The starting design is a 65-residue helical minibinder set against TsaE, a tRNA threonylcarbamoyladenosine biosynthesis protein from Verrucomicrobiales. Its first helix lies across a helical patch of the target where acidic and hydrophobic side chains mingle, with a loop and its third helix close by. All structures and outcomes described here come from computation, and none has been measured in an experiment.

Target sequence: MQGRATSPEAMEDLGRAAAGLAGPGSVFALVGGLGAGKTHWTKGFVAAAGSSSVVTSPTFGLVHEYPGGRWPVFHLDFYRLESADELVALGWDEYLDQNGVIIAEWGDKFPELLPPETVWLQFSVDPDGGRTVREIRN

Starting binder: MMSRAQLLLESRRALRRAIRDRASEGELRELTREVRRRFQAQPPEDEAGRREYAELLEALREAAQ

Modelled complex:
């Protein structure tokens, strides 16, 4: 999986395409710095899944849940978690067991807690200001 | 060797499966023994980990009733 986006709408289209490949229990780990397009990608994903939820970046250990589509989408951000035990305390086991779709921003922070079938996506800012999303092997 | 957080995660998932599958008292006791053995080998090192381990043990005890 790889794509390039030169606008927020193009980044949303990349997320929409990824939703076409997802199924129950899918986990997407989004890797990349601030402003690289992770939340725009997620917005496209959630819309394509059929949810009308407003997508915003999760903060401070909150899990955003987007119901109403083909499966529930759980949107997490690991950036401010201080330990892997805090992720477990948040109920990570429960989200894994619900067989919805998980989108984890900063998902490389606790790679040992992600399932082996996790799709790892690297977001990067290109020299010309565009964005690239590329599946990486982790 | 799994990390302590992985052991905690897998133990919580195992308990959830056991409850869903209506595991016998004997099966729950064996799960409890395995959990204790693994955490004795890798004890929690911070308050969050100790709290989660204590809660896991309590949940195992309650399920066995």
């Amino acid at each position: 999986m790889q794509g390039r986006a030169t606008s927020p709408e193009a980044m949303e289209d990349l997320g929409r395409a990824a939703a076409g490949l997802a199924g129950p229990g899918s986990v997407f780990a989004l890797v990349g710095g601030l402003g690289a397009g992770k939340t725009h990608w997620t917005k496209g994903f959630v819309a394509a899944a059929g949810s009308s939820s407003v997508v915003t970046s999760p903060t401070f250990g909150l899990v955003h849940e987007y119901p109403g589509g083909r499966w529930p989408v759980f949107h997490l951000d690991f950036y401010r978690l201080e330990s892997a035990d805090e992720l477990v305390a948040l109920g990570w086991d429960e989200y894994l067991d619900q067989n919805g779709v998980i989108i984890a921003e900063w998902g490389d922070k606790f790679p040992e807690l992600l399932p082996p079938e996790t799709v790892w996506l690297q977001f990067s800012v290109d020299p010309d200001g565009g964005r690239t999303v590329r599946e990486i092997r982790n | 060797m799994m990390s302590r957080a992985q052991l905690l995660l897998e133990s919580r998932r195992a308990l959830r499966r056991a409850i869903r599958d209506r595991a016998s008292e004997g099966e729950l006791r064996e799960l409890t023994r395995e959990v204790r053995r693994r955490f004795q080998a890798q004890p929690p090192e911070d308050e969050a980990g100790r709290r989660e381990y204590a809660e896991l043990l309590e949940a195992l005890r309650e399920a066995a009733q």

Along binder helix 1, Arg4 forms a salt bridge with the target's Asp85, Ala5 rests against Ala84, and Gln6 hydrogen-bonds to the backbone of Glu112. The binder's Leu8 meets Val88, and its Leu9 sits among Trp92, Asp93, Leu96 and Leu113. Farther along, Arg12, Arg13 and Arg16 face the target's Asp93, Glu94 and Asp97. Elsewhere in the binder, Asp46 in the loop lies near the target's Asp85, and Glu52 in helix 3 leans on its Ala89. Each mutant is made from and compared with the baseline, the best design so far.

What happens when Arg13, in binder helix 1, is swapped to Val? The modelled interaction gets much weaker. Arginine lies along the target's Asp93, Leu96 and Asp97 and forms a salt bridge with Asp97, whereas the valine mutant has no reliable placement. A short, uncharged side chain probably lacks both the reach and the attraction needed here.

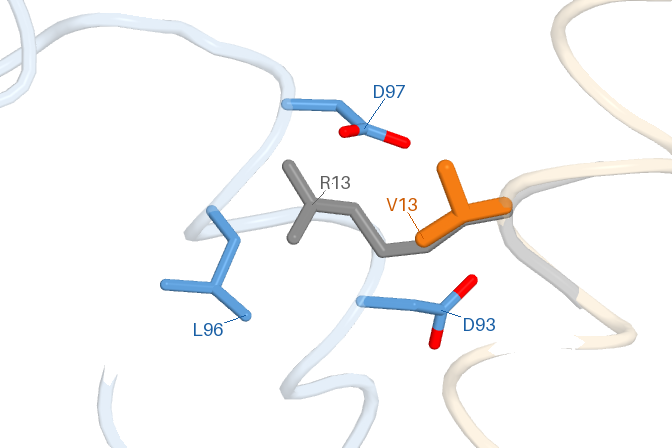
Arg13 to Val, overlaid on the baseline pose, with the old side chain in gray, the new one in orange and the target's Asp93, Leu96 and Asp97 in blue. Here and below, any dashes link polar atoms that lie close in one sampled model; a bond that most other predictions lack is treated as absent in the text.

How does the binder fare with Ala5 to Tyr and Gln6 to His, near the start of helix 1? It is predicted to bind far more weakly. In the baseline, Ala5 fits against the target's Ala84 and Gln6 holds the backbone of Glu112, but the mutant's position is uncertain. Tyrosine may be too bulky, or histidine may miss the hydrogen bond, and this pair cannot separate the effects.

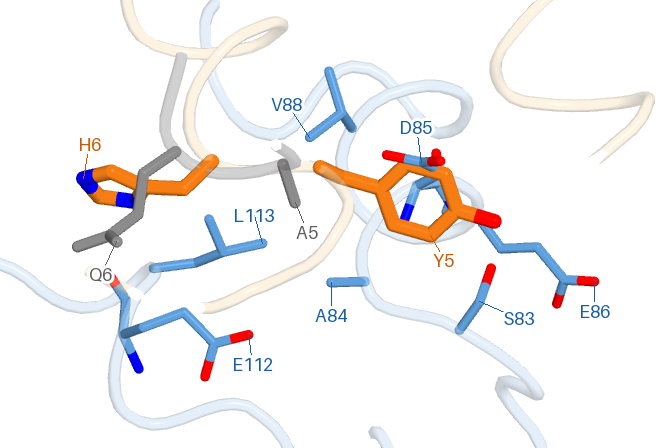
Ala5 to Tyr and Gln6 to His, overlaid on the baseline pose near the target's Ala84, Glu112 and Leu113.

What comes of swapping Arg12 to Val, also in binder helix 1? Predicted binding weakens sharply. Arg12 rests on the target's Val88 and Asp93 and pairs its charge with Asp93 and Glu94. With valine, no dependable arrangement emerges, which suggests that a small hydrophobic group cannot replace a long, positive one beside these acids.

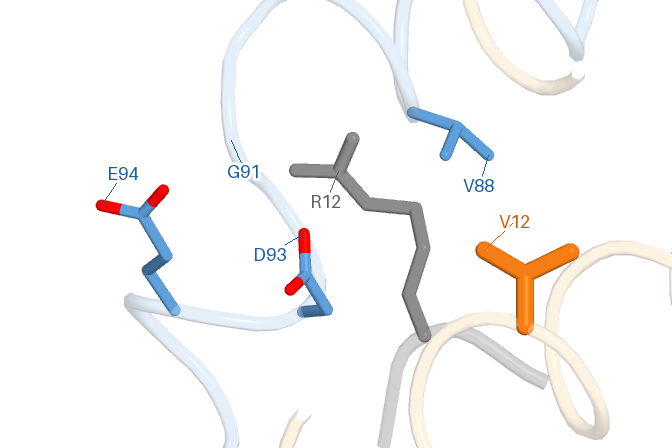
Arg12 to Val, overlaid on the baseline pose beside the target's Val88, Gly91, Asp93 and Glu94.

Over in binder helix 3, what does Ala48 to Val do? The modelled interaction gets stronger, and this mutant becomes the baseline. Alanine only grazes the target's Asp85, while valine settles against both Asp85 and Glu86. Its extra methyl groups seem to fill spare room, since even acidic residues offer carbon atoms for a neighbor to rest on.

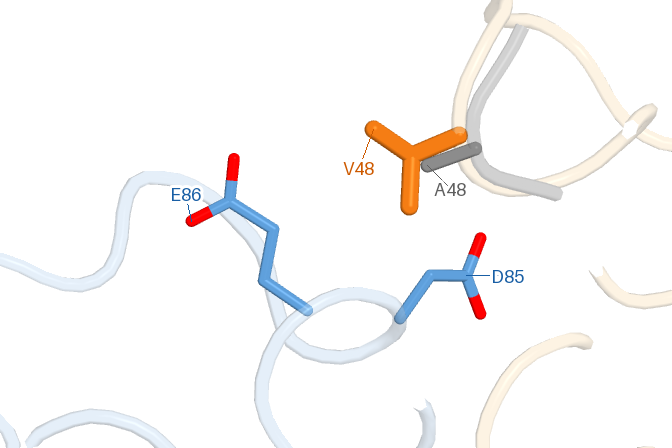
Ala48 to Val beside the target's Asp85 and Glu86.

And if the next binder residue, Gly49, is swapped to Arg? This mutant is predicted to bind much more weakly. Glycine makes only glancing contact with the target's Asp85, and although arginine could in principle pair with that acid, the mutant cannot be placed with confidence. There may be too little room for so large a side chain.

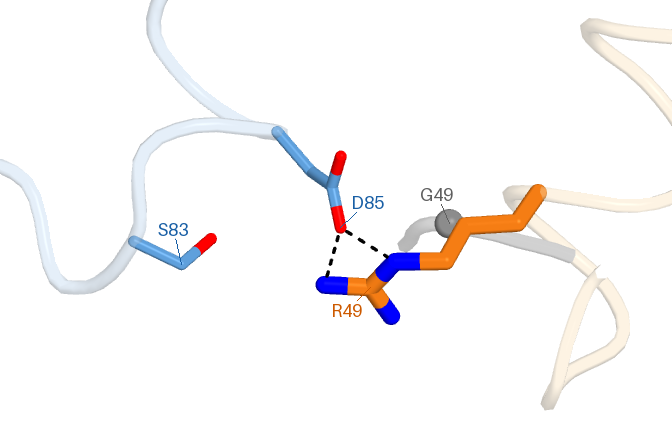
Gly49 to Arg near the target's Ser83 and Asp85.

What follows from pairing Leu8 to Gln in binder helix 1 with Arg50 to Tyr in helix 3? The interaction becomes far weaker in the model, with no clear binding arrangement. Leu8 makes hydrophobic contact with the target's Val88, while Arg50 has no consistent partner on the target. Putting a polar amide against Val88 is thus the likelier cause, though an indirect effect of the tyrosine remains possible.

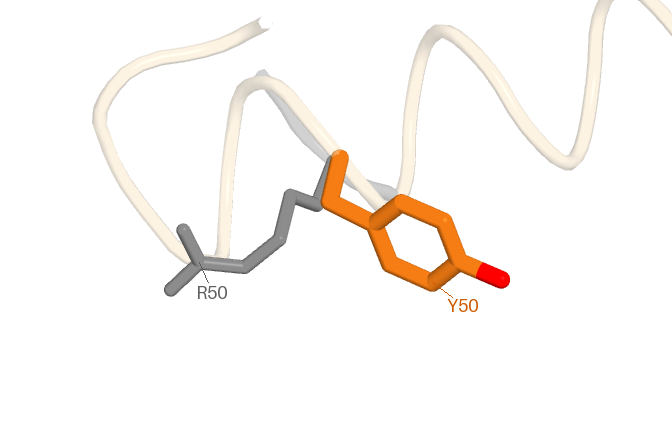
Arg50 to Tyr, overlaid on the baseline pose, with no target residue near enough to draw.

How does Arg13 to Lys in binder helix 1 compare with the baseline? It is predicted to bind far more weakly. The binder adopts a different pose, in which lysine merely brushes the target's Ala89 and the arginine's contacts with Asp93, Leu96 and Asp97 are gone. Taken with the valine mutant, this suggests that the position needs more than positive charge, perhaps arginine's greater reach and broad, hydrogen-bonding tip.

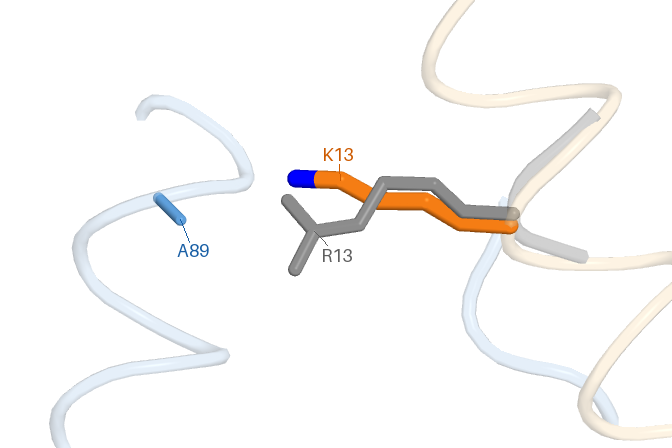
Arg13 to Lys near the target's Ala89, with the baseline binder overlaid on the mutant's pose.

What if binder helix 1 takes both Ala5 to Leu and Leu8 to Lys? The modelled interaction weakens greatly, and the pose becomes uncertain. The original residues meet the target's Ala84 and Val88, respectively, both nonpolar. Leucine may crowd the first spot and lysine may bring an unwelcome charge to the second, but neither swap is tested alone.

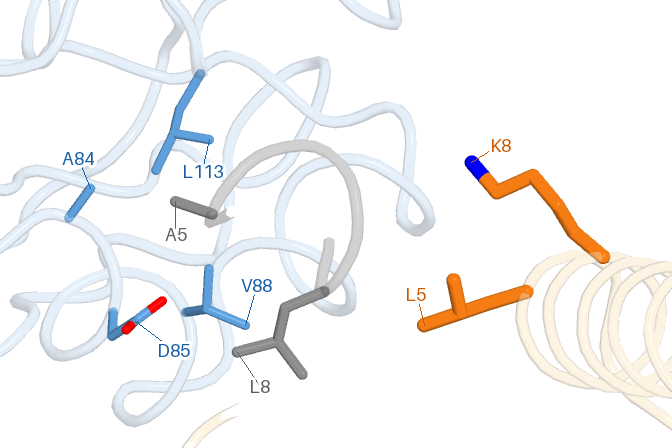
Ala5 to Leu and Leu8 to Lys, overlaid on the baseline pose by the target's Ala84, Asp85, Val88 and Leu113.

Farther along that helix, what is the effect of Arg16 to Lys? Binding is expected to be much weaker. Arg16 forms salt bridges with the target's Asp93 and Asp97 and also lies against Glu94, while the lysine mutant finds no convincing fit. Arginine's flat guanidinium group can engage several carboxylates at once, which lysine's compact amino group probably does less well.

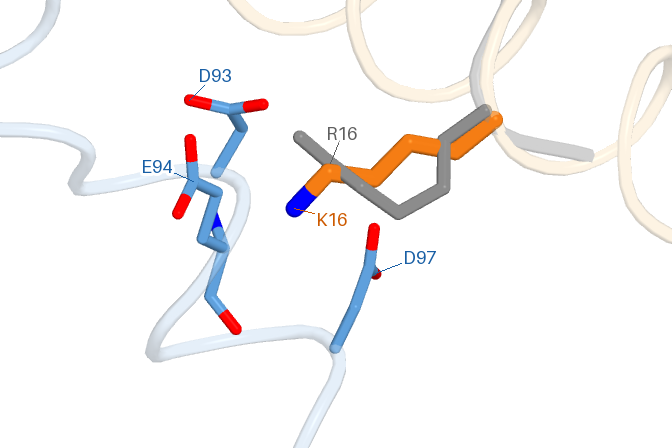
Arg16 to Lys, overlaid on the baseline pose among the target's Asp93, Glu94 and Asp97.

Where does the single swap Ala5 to Lys leave the binder? Its modelled interaction is far weaker. Alanine's close fit against the target's Ala84 gives way to a complex with no trustworthy geometry. Acidic residues lie nearby, but any attraction to them is apparently outweighed by the difficulty of housing a long, charged side chain.

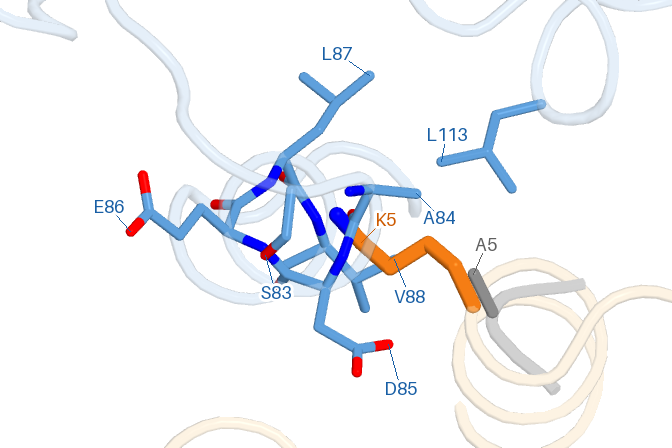
Ala5 to Lys, overlaid on the baseline pose near the target's Ala84, Asp85, Glu86, Val88 and Leu113.

What about Arg4 to His together with Gln6 to Ile, early in binder helix 1? The pair is predicted to bind much more weakly, and its placement is unresolved. Histidine, mostly neutral, is unlikely to preserve Arg4's salt bridge with the target's Asp85. Isoleucine's side chain cannot make Gln6's hydrogen bond to the Glu112 backbone. Either loss, or both, could be responsible.

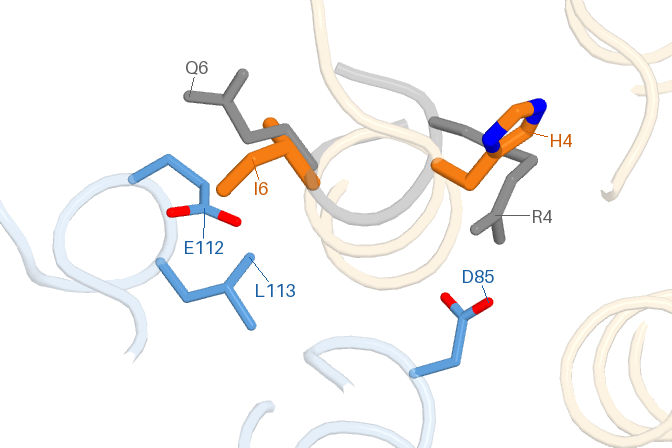
Arg4 to His and Gln6 to Ile, overlaid on the baseline pose by the target's Asp85, Glu112 and Leu113.

In the binder's loop, what does Asp46 to Ser bring? The mutant is predicted to bind more tightly, so Ser46 joins Val48 in the baseline. Aspartate holds a negative charge close to the target's Asp85, whereas serine hydrogen-bonds to that same residue. The gain plausibly comes from replacing a repulsion with an attraction.

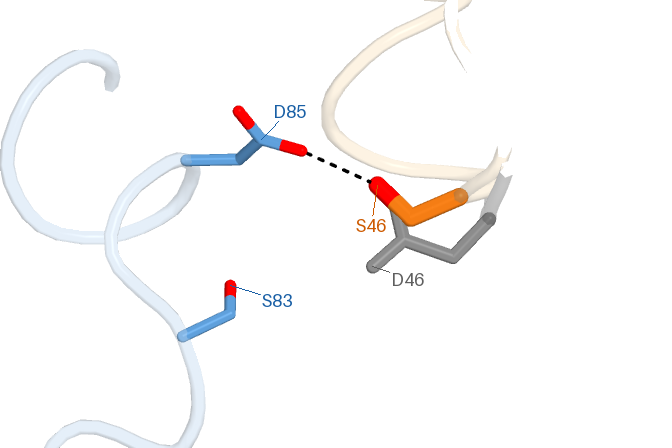
Asp46 to Ser beside the target's Ser83 and Asp85.

With that serine present, what happens on swapping binder Val48 to Ala? The modelled interaction gets much weaker, and valine stays. Its snug contact with the target's Asp85 and Glu86 dwindles to a light touch with alanine. This agrees with the earlier comparison at this position, although the contacts do not explain why the loss is larger than the original gain.

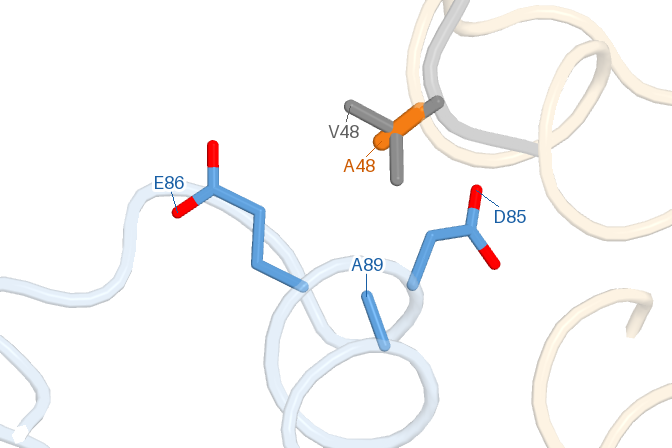
Val48 to Ala near the target's Asp85, Glu86 and Ala89.

How does the binder respond to Ala5 to Met in helix 1? Predicted binding is far weaker, with no well-defined pose. In the current baseline, Ala5 nestles against the target's Ala84 and Leu113. Methionine is flexible and hydrophobic, so its chemistry ought to suit those neighbors. Size is the more likely problem, consistent with the mutants carrying tyrosine, leucine or lysine here.

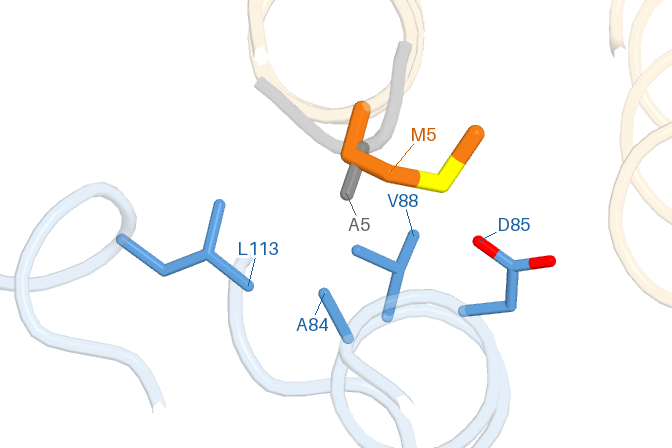
Ala5 to Met among the target's Ala84, Asp85, Val88 and Leu113.

What results from combining Arg12 to Lys in binder helix 1 with Glu52 to Leu in helix 3? The modelled interaction strengthens, and both swaps enter the baseline. Lysine keeps arginine's contacts with the target's Val88 and Asp93, including the salt bridge to Asp93, but gives up the bridge to Glu94. Where Glu52 meets only Ala89, leucine spreads across Asp85, Val88 and Ala89. Better hydrophobic contact and less negative charge near an acidic surface may explain the gain, but neither swap can be credited separately.

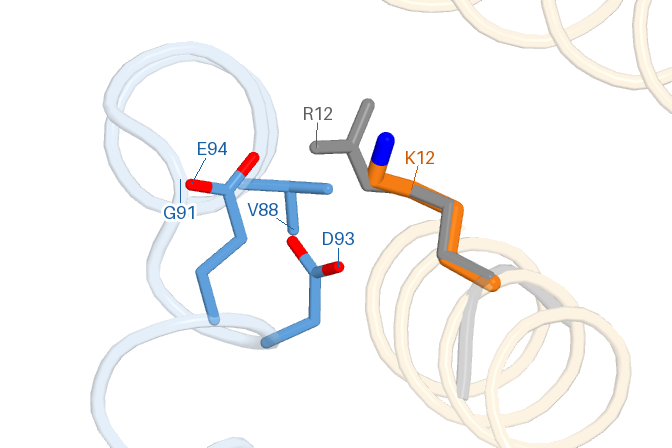
Arg12 to Lys beside the target's Val88, Gly91, Asp93 and Glu94.

Just ahead of binder helix 1, what does Ser3 to Ala change? The mutant is predicted to bind more weakly. Serine and alanine both only skim the target's Glu112, so the contacts offer no explanation. A serine in such a position can cap and steady the helix that follows, though that role is conjecture here.

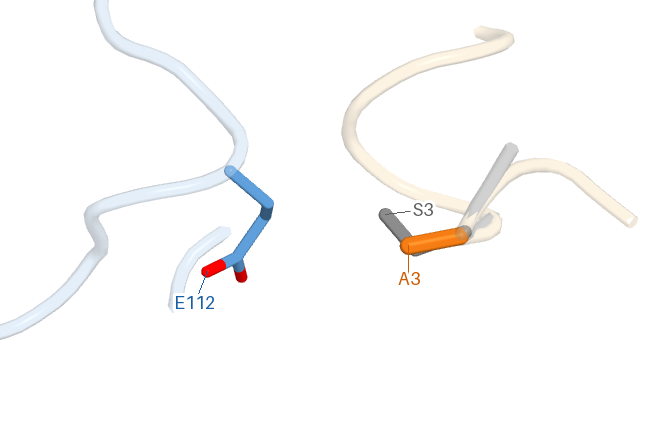
Ser3 to Ala near the target's Glu112.

And how does Leu52 to Arg turn out in binder helix 3? The computed interaction is much weaker. Leucine covers the target's Asp85, Val88 and Ala89, while the arginine mutant has no assured position on the target. Despite the nearby acid, this spot seems to prefer a nonpolar side chain, a reading that also fits the earlier mutant in which leucine replaces glutamate.

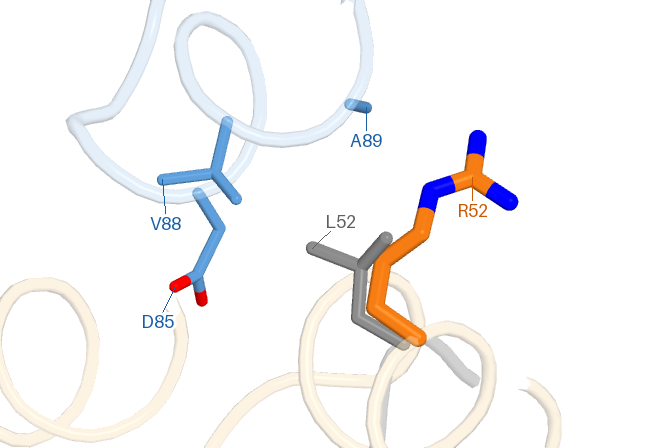
Leu52 to Arg beside the target's Asp85, Val88 and Ala89.

The best design overall carries Arg12 to Lys, Asp46 to Ser, Ala48 to Val and Glu52 to Leu. It is predicted to bind far more tightly than the starting design, and its interface is modelled with confidence.

Final binder: MMSRAQLLLESKRALRRAIRDRASEGELRELTREVRRRFQAQPPESEVGRRLYAELLEALREAAQ

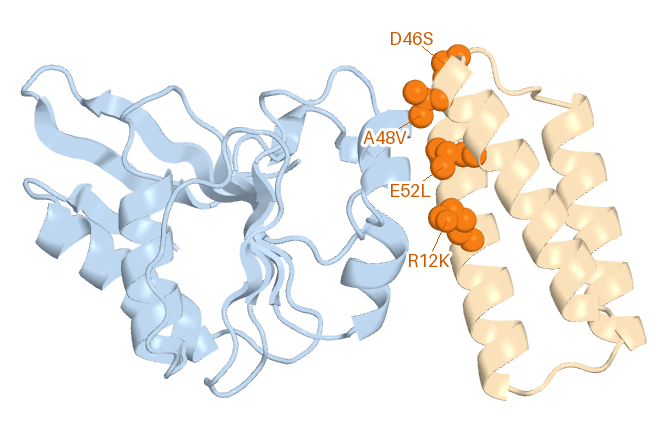
The whole final complex, with the target in pale blue, the binder in pale orange and the side chains that differ from the start as orange spheres.

Against this target, the predictions favor a binder helix that presents long, positive side chains to the acidic cluster of Asp93, Glu94 and Asp97. Binder positions 13 and 16 call for arginine, with lysine a poor substitute at either. Position 12 accepts lysine, at least alongside Leu52, but fares badly with valine.

Earlier in that helix, the favored binder keeps a small Ala5 against the target's Ala84 and Leu113, and Gln6 within hydrogen-bonding reach of the Glu112 backbone. Its Leu9 occupies the hydrophobic patch of Trp92, Leu96 and Leu113, though no mutant tests it. Ser3 is worth keeping in the binder, as are Arg4, Gln6 and Leu8, although the evidence for these last three comes only from paired swaps, and Arg4 and Leu8 are not among the final design's main contacts.

Around the target's Asp85, Val88 and Ala89, the predictions favor a neutral hydrogen-bond donor such as serine at binder position 46 and moderately sized hydrophobic residues at 48 and 52. They argue against an acid at 46, shrinking Val48, adding bulk at 5, and placing arginine at 49 or 52 simply because a target acid lies nearby.